The starting design is a 63-residue helical minibinder set against the ribosomal protein S18 acetylase RimI from Mesorhizobium.

Target sequence: MFVRTASERDLPEASRLIGESLHAAYDAIYGADMVDGIARALYSRAALKTAIGRPLSEFLVADDGVAIAGVAFAAAPDDNDRVVDVLGLYVLPALQGRGIGGMLLQELEESFFETERIRLEVDARNLRALGFLEGEGYERKGERREEVLQATLVTLDKSLV

Starting design: MESLRELLEIIAVMARLSYPGFFDDEFFENVFEGFKEYFSDYFKEDDSSDEEVFEEFKSLVKS

Predicted starting complex, target first:
């Protein structure tokens, strides 16, 4: 298992992996049909290709030598290149709990040379993700209400300096 | 999710969370095509043209 930069060849497999992860997280909230639609609109091969080409971003896969086991994506905001936002971190549900998320996250932390802080937003109900991130040294910094998703989003960050 | 507008708001918020600052013409076209294709029945139930819905989607994402 090693982490590498994704290429276009990885995008069909990455799209399927993200879809499976979204179903696991959101089917109970939105129903499976809606989650399928979200996945096809926002995480299709074509949509992910847009992300791969973006400057000041990294799109990583965890490669076991045969298939990808996880995907991570991060980018610096346009107005602050000393901060990086992790925008996606996905591991196949059957492979969770094996340190793959930690490998992906640690590689993202090392991918941005001038970055001083790395941060994420996580749904407050996602206790597994919160516990995982706190175990990786992230600290909760605040909350905000996202009424469209009917969710409280927790911001976590970590100093890299 | 009972209306096209409710769907657009959800997709727009998720686009902002997943792709902040990635909002060029290619992004909007790719996402909207997937959205329209999968949710075509909602478009048939709505009085707005596809172009009107597309412009609204872009506005929501940029907001």
């Amino acid at each position: 298992m090693f982490v590498r930069t994704a290429s276009e060849r990885d995008l069909p497999e990455a799209s399927r992996l993200i879809g499976e992860s979204l179903h696991a997280a959101y089917d109970a909230i939105y129903g499976a049909d809606m989650v399928d639609g979200i996945a096809r609109a926002l995480y299709s091969r074509a949509a992910l290709k847009t992300a791969i080409g973006r400057p000041l971003s990294e799109f990583l896969v965890a490669d076991d030598g045969v298939a990808i086991a996880g995907v991570a994506f991060a980018a610096a905001p346009d107005d602050n290149d000393r901060v990086v936002d992790v925008l996606g971190l996905y591991v196949l549900p059957a492979l969770q709990g094996r340190g793959i998320g930690g490998m992906l996250l640690q590689e993202l932390e090392e991918s941005f040379f001038e970055t001083e802080r790395i941060r994420l937003e996580v749904d407050a109900r996602n206790l597994r993700a919160l516990g995982f991130l706190e175990g990786e040294g992230y600290e909760r910094k605040g909350e905000r209400r996202e009424e469209v998703l009917q969710a409280t989003l927790v911001t976590l960050d970590k100093s890299l300096v | 999710m009972e209306s096209l507008r409710e769907l657009l708001e959800i997709i727009a918020v998720m686009a902002r969370l997943s792709y902040p600052g990635f909002f060029d013409d290619e992004f909007f076209e790719n996402v909207f095509e997937g959205f329209k294709e999968y949710f075509s029945d909602y478009f048939k139930e709505d009085d707005s043209s596809d172009e009107e819905v597309f412009e609204e989607f872009k506005s929501l994402v940029k907001s």

The binder's first helix lies across target M34, I38, L42 and Y43 and reaches E146, V148, L149 and L153. The following loop lays binder Y19, P20 and F22 against a patch that includes target A51, R54, F73 and L87. The second helix runs along the target from D33 to A46.

However plausible they look, all the structures and binding effects here are computed, not measured. Each design carries edits to the best binder so far, called the reference, and is compared with it.

How does predicted binding shift, if at all, with Y38H? Binder Y38, on the second helix, hydrogen-bonds to the backbone of target D33 and rests against D36, G37 and R40.

The prediction shifts upward, and Y38H enters the reference. Histidine keeps those contacts and adds a hydrogen bond to the D33 side chain. Its compact, polar ring probably suits this acidic stretch by supplying hydrogen bonds while still packing closely.

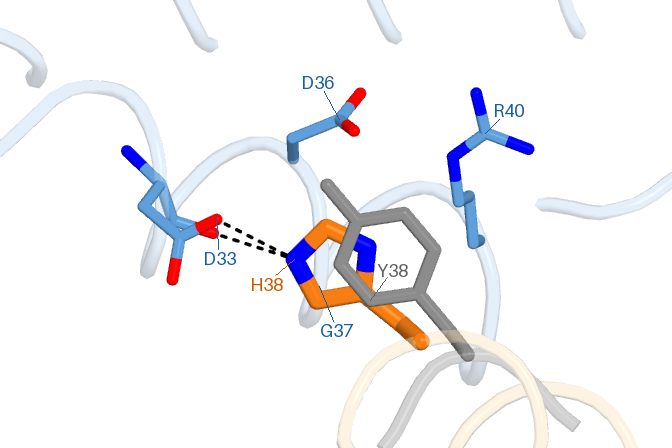
Binder edit Y38H beside target D33, D36, G37 and R40, with the old side chain gray, the new one orange and target residues blue. Dashes in these pictures mark polar contacts in a single prediction; some don't hold up in repeat predictions, and the text doesn't count them.

How does I10L change the modelled affinity for the target? Binder I10, on the first helix, touches both target M34 and V148.

It probably lowers it. Leucine meets target Y30 instead, and binder H38 loses touch with target R40, although binder M1 and E9 pick up target M34 and V148. The two side chains are equally large but branch differently, so shape is the likely issue.

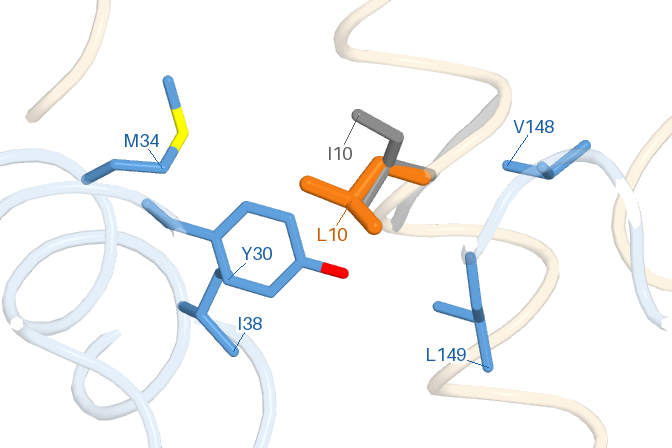
Binder edit I10L with target Y30, M34, I38, V148 and L149.

By the computed estimate, does H38N strengthen, weaken or preserve binding? Binder H38 hydrogen-bonds to the backbone and side chain of target D33 and lies against D36, G37 and R40.

It weakens it greatly, by this estimate. Asparagine keeps only the R40 contact, and binder V31 comes away from target A41. Polarity alone seems insufficient: asparagine can donate hydrogen bonds, but lacks the ring's reach and packing surface.

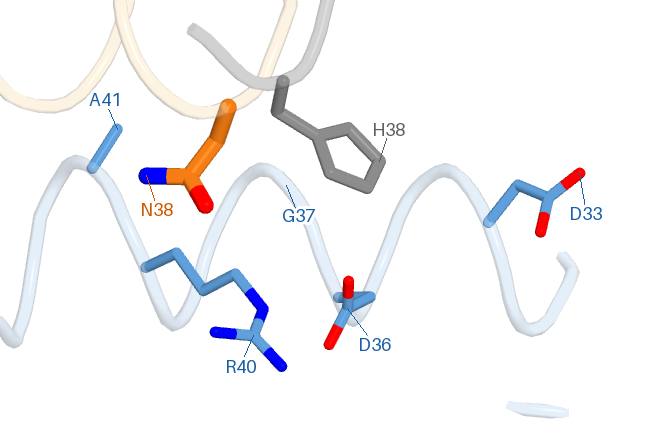
Binder edit H38N with target D33, D36, G37, R40 and A41.

Does predicted binding shift with L17R and F27L together? Binder L17, late in the first helix, touches target L153, while binder F27, on the second, touches target T50.

It shifts upward in the prediction, and both edits join Y38H in the reference. Arginine keeps the L153 contact and forms a salt bridge with target E121, though it also sits near the positive R144. Leucine touches target A47 as well as T50. Charge pairing or a closer fit could contribute, but the pair cannot tell us which edit matters.

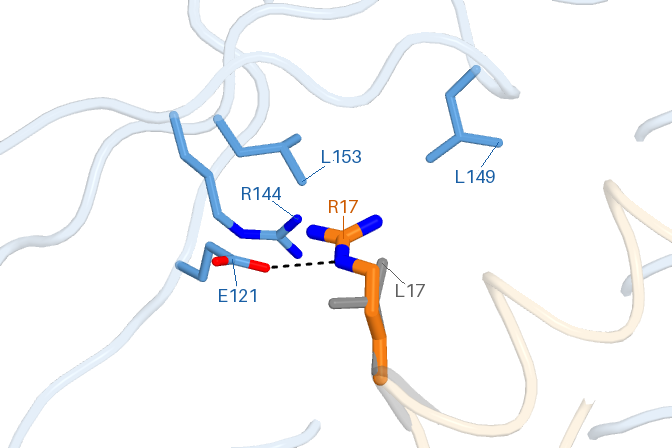
Binder edit L17R with target E121, R144, L149 and L153.

What do E2R and L60F do to the expected affinity? Neither binder E2, near the start of the chain, nor L60, on the third helix, has a lasting hold on the target.

They probably leave it unchanged, so the reference stands. Arginine only grazes target Y30 and M34, phenylalanine stays clear, and binder L7 loses its contact with target M34. Both edited positions seem too peripheral to matter much.

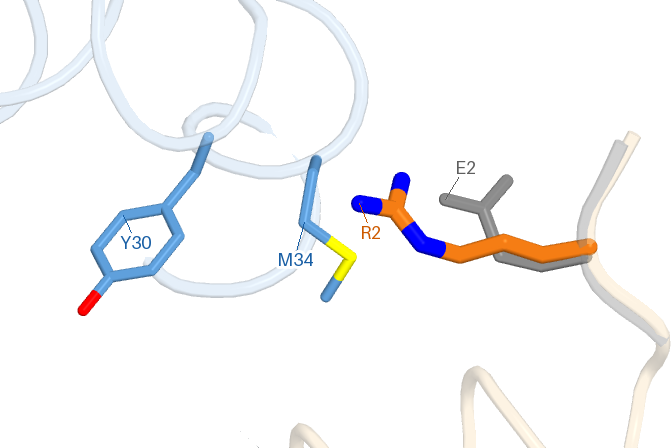
Binder edit E2R with target Y30 and M34.

Are D24L and H38W estimated to strengthen, weaken or preserve binding? Binder D24, in the loop, just brushes target T50, while binder H38 has its hydrogen bonds to target D33 and its packing along D36, G37 and R40.

They weaken it, by this estimate. Leucine still only brushes T50. Tryptophan keeps the backbone bond and spreads onto target M34, but loses the bond to the D33 side chain. Binder D41 and Y42 find new polar partners, while binder L7 and F39 lose their packing. The bulky ring may displace its neighbours, though D24L could share the cost.

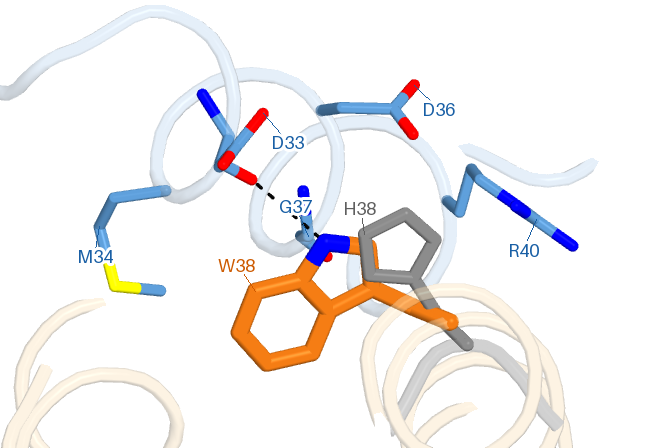
Binder edit H38W with target D33, M34, D36, G37 and R40.

Which way, if either, does predicted binding move with F22Q? Binder F22, in the loop, nestles among target A51, R54, F73, A75 and L87.

The prediction hardly moves, and the reference is kept. Glutamine retains only R54 from that patch, with a new backbone hydrogen bond to it, and binder D24 forms a salt bridge to the same arginine. These polar links may make up for the lost packing.

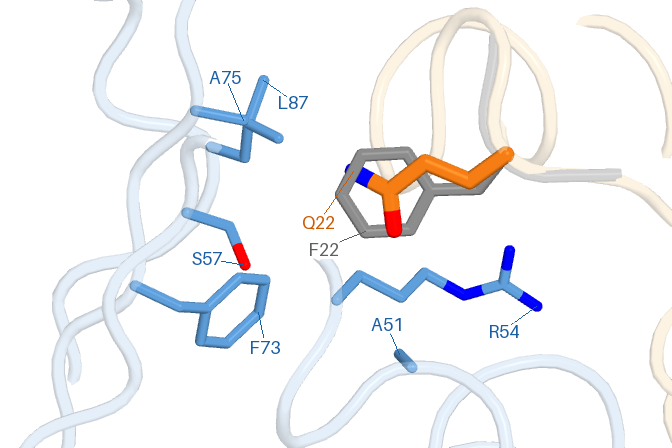
Binder edit F22Q with target A51, R54, S57, F73, A75 and L87.

How do P20M and V31L change the computed affinity? Binder P20, in the loop, touches target L87, and binder V31, on the second helix, touches target A41 and L42.

They probably lower it a great deal. Methionine keeps L87, reaches target D85 and gains a backbone hydrogen bond to target R54, but leucine keeps only L42. Binder Y19 and F22 both leave target A51. Losing proline's rigidity may reshape the loop, or leucine may fit poorly; the effects are not separated.

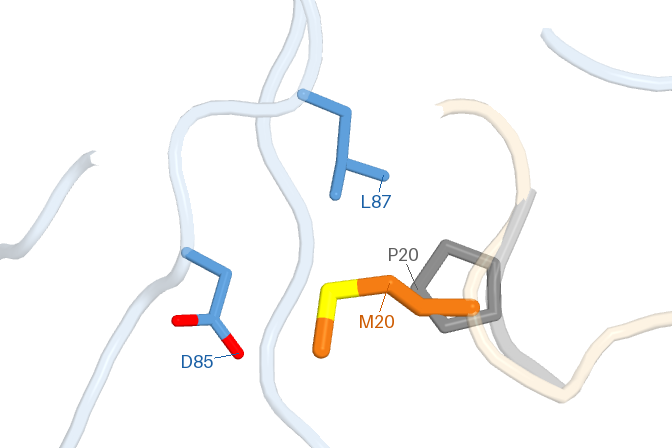
Binder edit P20M with target D85 and L87.

What is the estimate for E2R alone: stronger, weaker or preserved binding? Binder E2 makes no consistent contact with the target.

Preserved, by this estimate, and the edit is left behind. Arginine again only skims target Y30 and M34. Reversing a charge probably counts for little when it finds no charged partner.

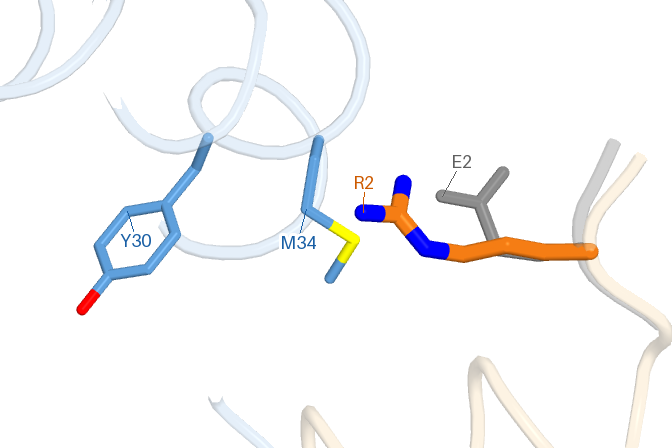
Binder edit E2R with target Y30 and M34.

How does modelled binding shift, if at all, with L7A and G34N? Binder L7, on the first helix, leans on target M34, and binder G34, on the second, scarcely reaches target R40 and A41.

It doesn't shift appreciably in the model, so neither edit is kept. Alanine still touches M34, while asparagine hydrogen-bonds to the R40 backbone and meets A41. Elsewhere, gains such as binder I11 on target L42 come with losses such as binder I10 on target V148, and the changes may cancel.

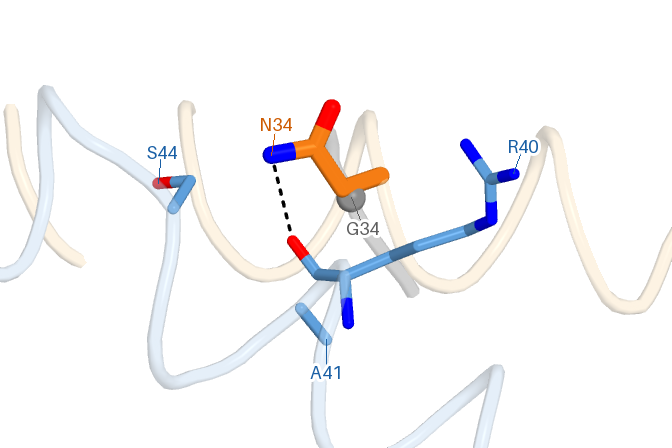
Binder edit G34N with target R40, A41 and S44.

How does N30I affect predicted affinity? Binder N30, on the second helix, sits against target A46.

It probably leaves it unchanged, and the reference stays. Isoleucine touches target A46 and A47, and binder M14 gains target Y30. The small alanines may offer too little surface to reward a more hydrophobic partner.

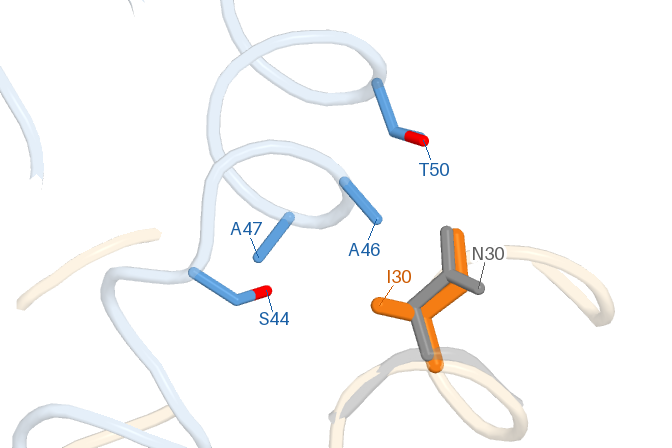
Binder edit N30I with target S44, A46, A47 and T50.

Is G21D expected to strengthen, weaken or preserve binding? Binder G21, in the loop, makes a backbone hydrogen bond to target R54.

It preserves it, by this estimate, and is not carried forward. Aspartate gives up that bond and lies against the similarly charged target D78, while binder N30 gains a hydrogen bond to target T50. Water may screen the repulsion, but the contacts do not clearly explain the tolerance.

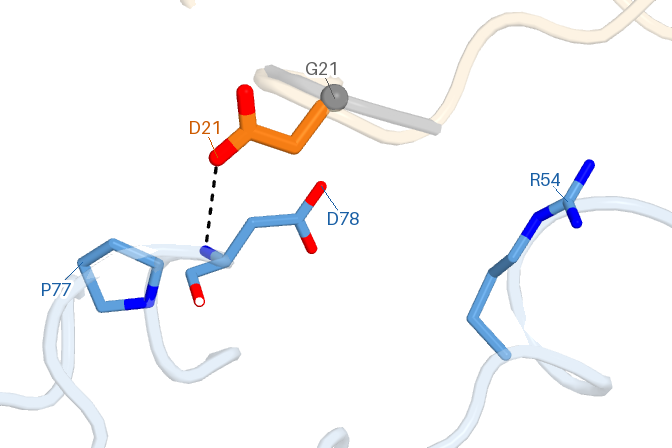
Binder edit G21D with target R54, P77 and D78.

Does computed binding shift with R17Q? Binder R17 pairs with target E121, rests on L153 and lies close to the positive R144.

The computed binding barely shifts, and arginine stays in the reference. Glutamine makes only glancing contacts with these residues and their neighbours. Losing the salt bridge may be offset by relief from R144's repulsion. This cautions against crediting the earlier gain from L17R and F27L to the salt bridge alone.

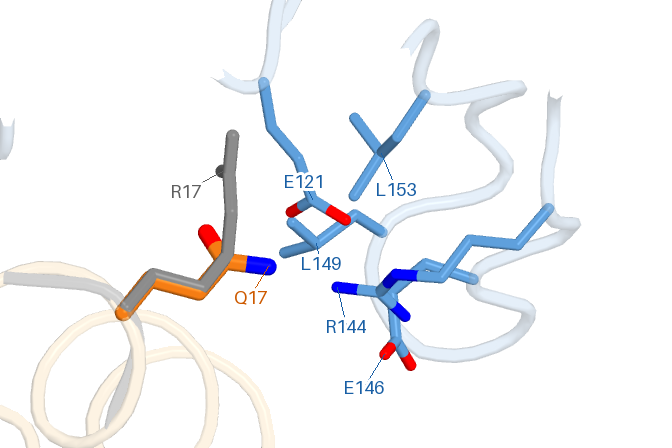
Binder edit R17Q with target E121, R144, E146, L149 and L153.

What do G21F and H38L do to predicted affinity? Binder G21 has its backbone bond to target R54, and binder H38 bonds to target D33 while packing along D36, G37 and R40.

They probably lower it sharply. Phenylalanine trades the R54 bond for packing against target A75, A76 and P77, although binder F22 and D24 take up links to R54. Leucine keeps only G37 and R40. Losing D33 is a likely cause, as with H38N, but the bulky loop edit may contribute.

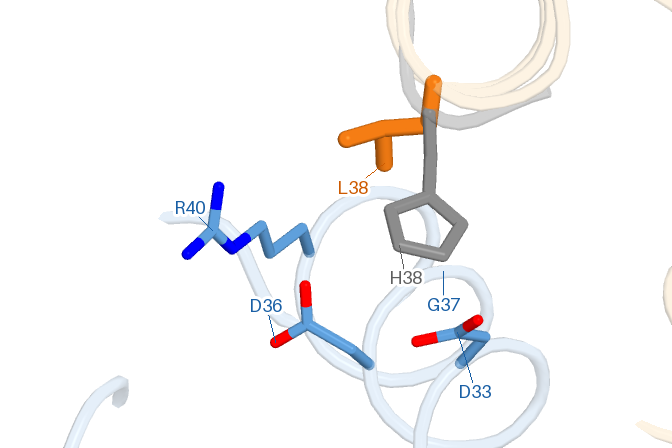
Binder edit H38L with target D33, D36, G37 and R40.

By the computed estimate, do E9Y and L27W strengthen, weaken or preserve binding? Binder E9, on the first helix, just reaches target V148, and binder L27 lies against target A47 and T50.

They weaken it, by this estimate. Tyrosine gets no firmer hold on V148, and tryptophan keeps T50 but loses A47. The large ring may sit awkwardly on this helix face, though neither edit is tested alone.

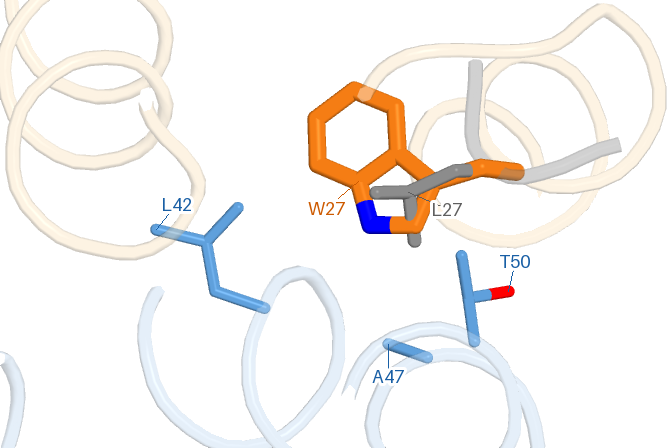
Binder edit L27W with target L42, A47 and T50.

How does predicted binding shift, if at all, with F22L? Binder F22 contacts target A51, R54, F73, A75 and L87.

It doesn't shift noticeably in the prediction, so phenylalanine remains. Leucine keeps R54 and F73. As with F22Q, a backbone hydrogen bond to R54 appears, along with a salt bridge from binder D24, again suggesting that the loop can exchange packing for polar links.

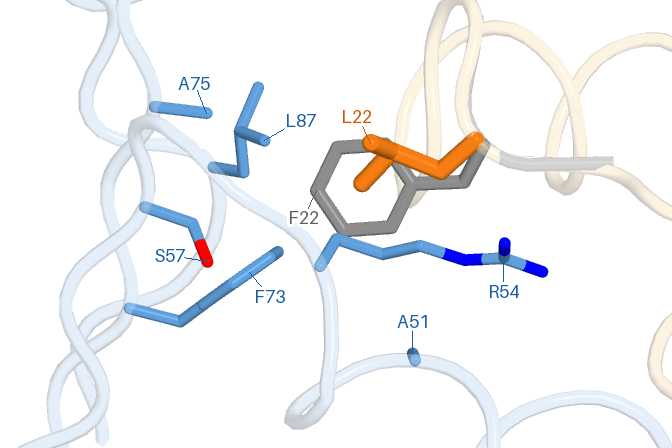
Binder edit F22L with target A51, R54, S57, F73, A75 and L87.

How do L27D and G34A change the expected affinity? Binder L27 touches target A47 and T50, while binder G34 only brushes target R40 and A41.

They probably leave it unchanged, and neither is adopted. Aspartate hydrogen-bonds to T50, alanine settles against A41, and several first-helix contacts rearrange. The T50 hydroxyl may allow a polar partner to replace a hydrophobic one, unless G34A is masking a cost.

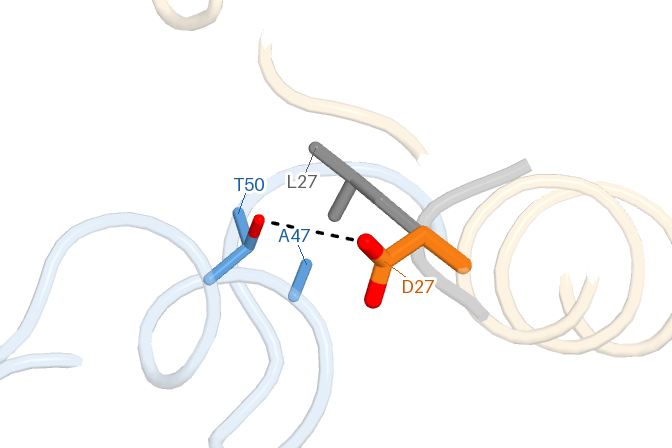
Binder edit L27D with target A47 and T50.

What is the estimate for H38F with F39R: stronger, weaker or preserved binding? Binder H38 hydrogen-bonds to target D33 and touches D36, G37 and R40, while its neighbour F39 rests on target M34 and G37.

Much weaker, by this estimate. The new phenylalanine lies against D33, D36 and G37 but cannot donate a hydrogen bond, and arginine finds no stable contact. Losing a polar anchor and the hydrophobic packing beside it probably explains the drop, in unknown shares.

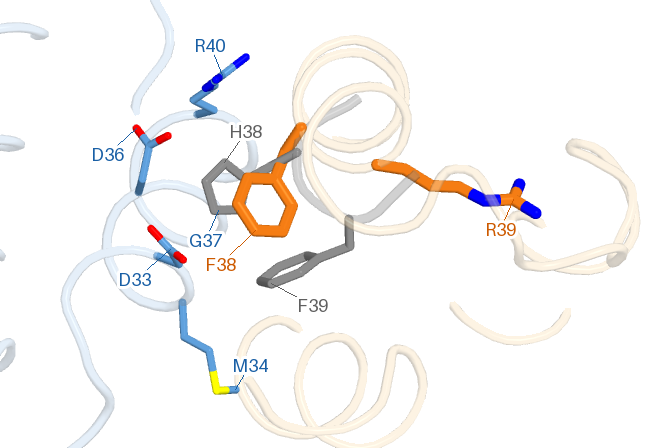
Binder edits H38F and F39R with target D33, M34, D36, G37 and R40.

The best design overall carries Y38H, L17R and F27L. It is predicted to bind far better than the start, and its interface is modelled with confidence.

Final design: MESLRELLEIIAVMARRSYPGFFDDELFENVFEGFKEHFSDYFKEDDSSDEEVFEEFKSLVKS

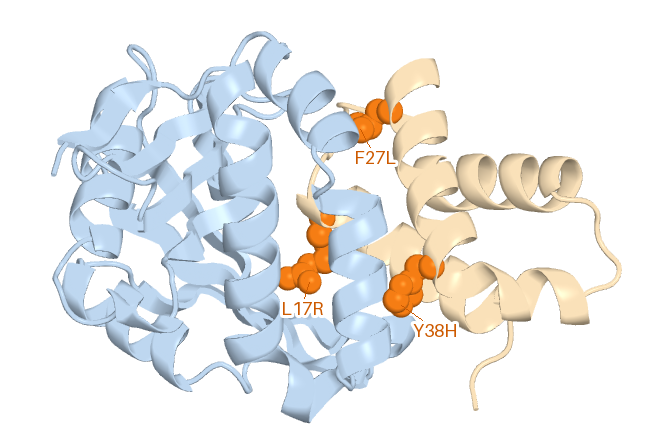
The final complex, with the target pale blue, the binder pale orange and the side chains that differ from the start as orange spheres.

The predictions most clearly favor a compact ring that donates hydrogen bonds at binder position 38, facing target D33. Histidine does best. Asparagine, and the designs carrying leucine or phenylalanine there, lose the D33 hydrogen bonds and fare far worse.

They also favor hydrophobic packing around target M34, with isoleucine over leucine at binder position 10 and probably phenylalanine at 39. Binder P20 and V31 are safest retained, since replacing them together is costly. Binder I11, V13, M14, S18 and Y19 supply further packing, with hydrogen bonds from the last two, but their importance is untested.

Arginine or glutamine serves at binder position 17, and leucine suits 27, where tryptophan is suspect. Positions 2, 21, 22 and 30 tolerate at least some changes without a predicted gain. Above all, the predictions favor keeping the hold on target D33, and give no reason to add bulk or contacts for their own sake.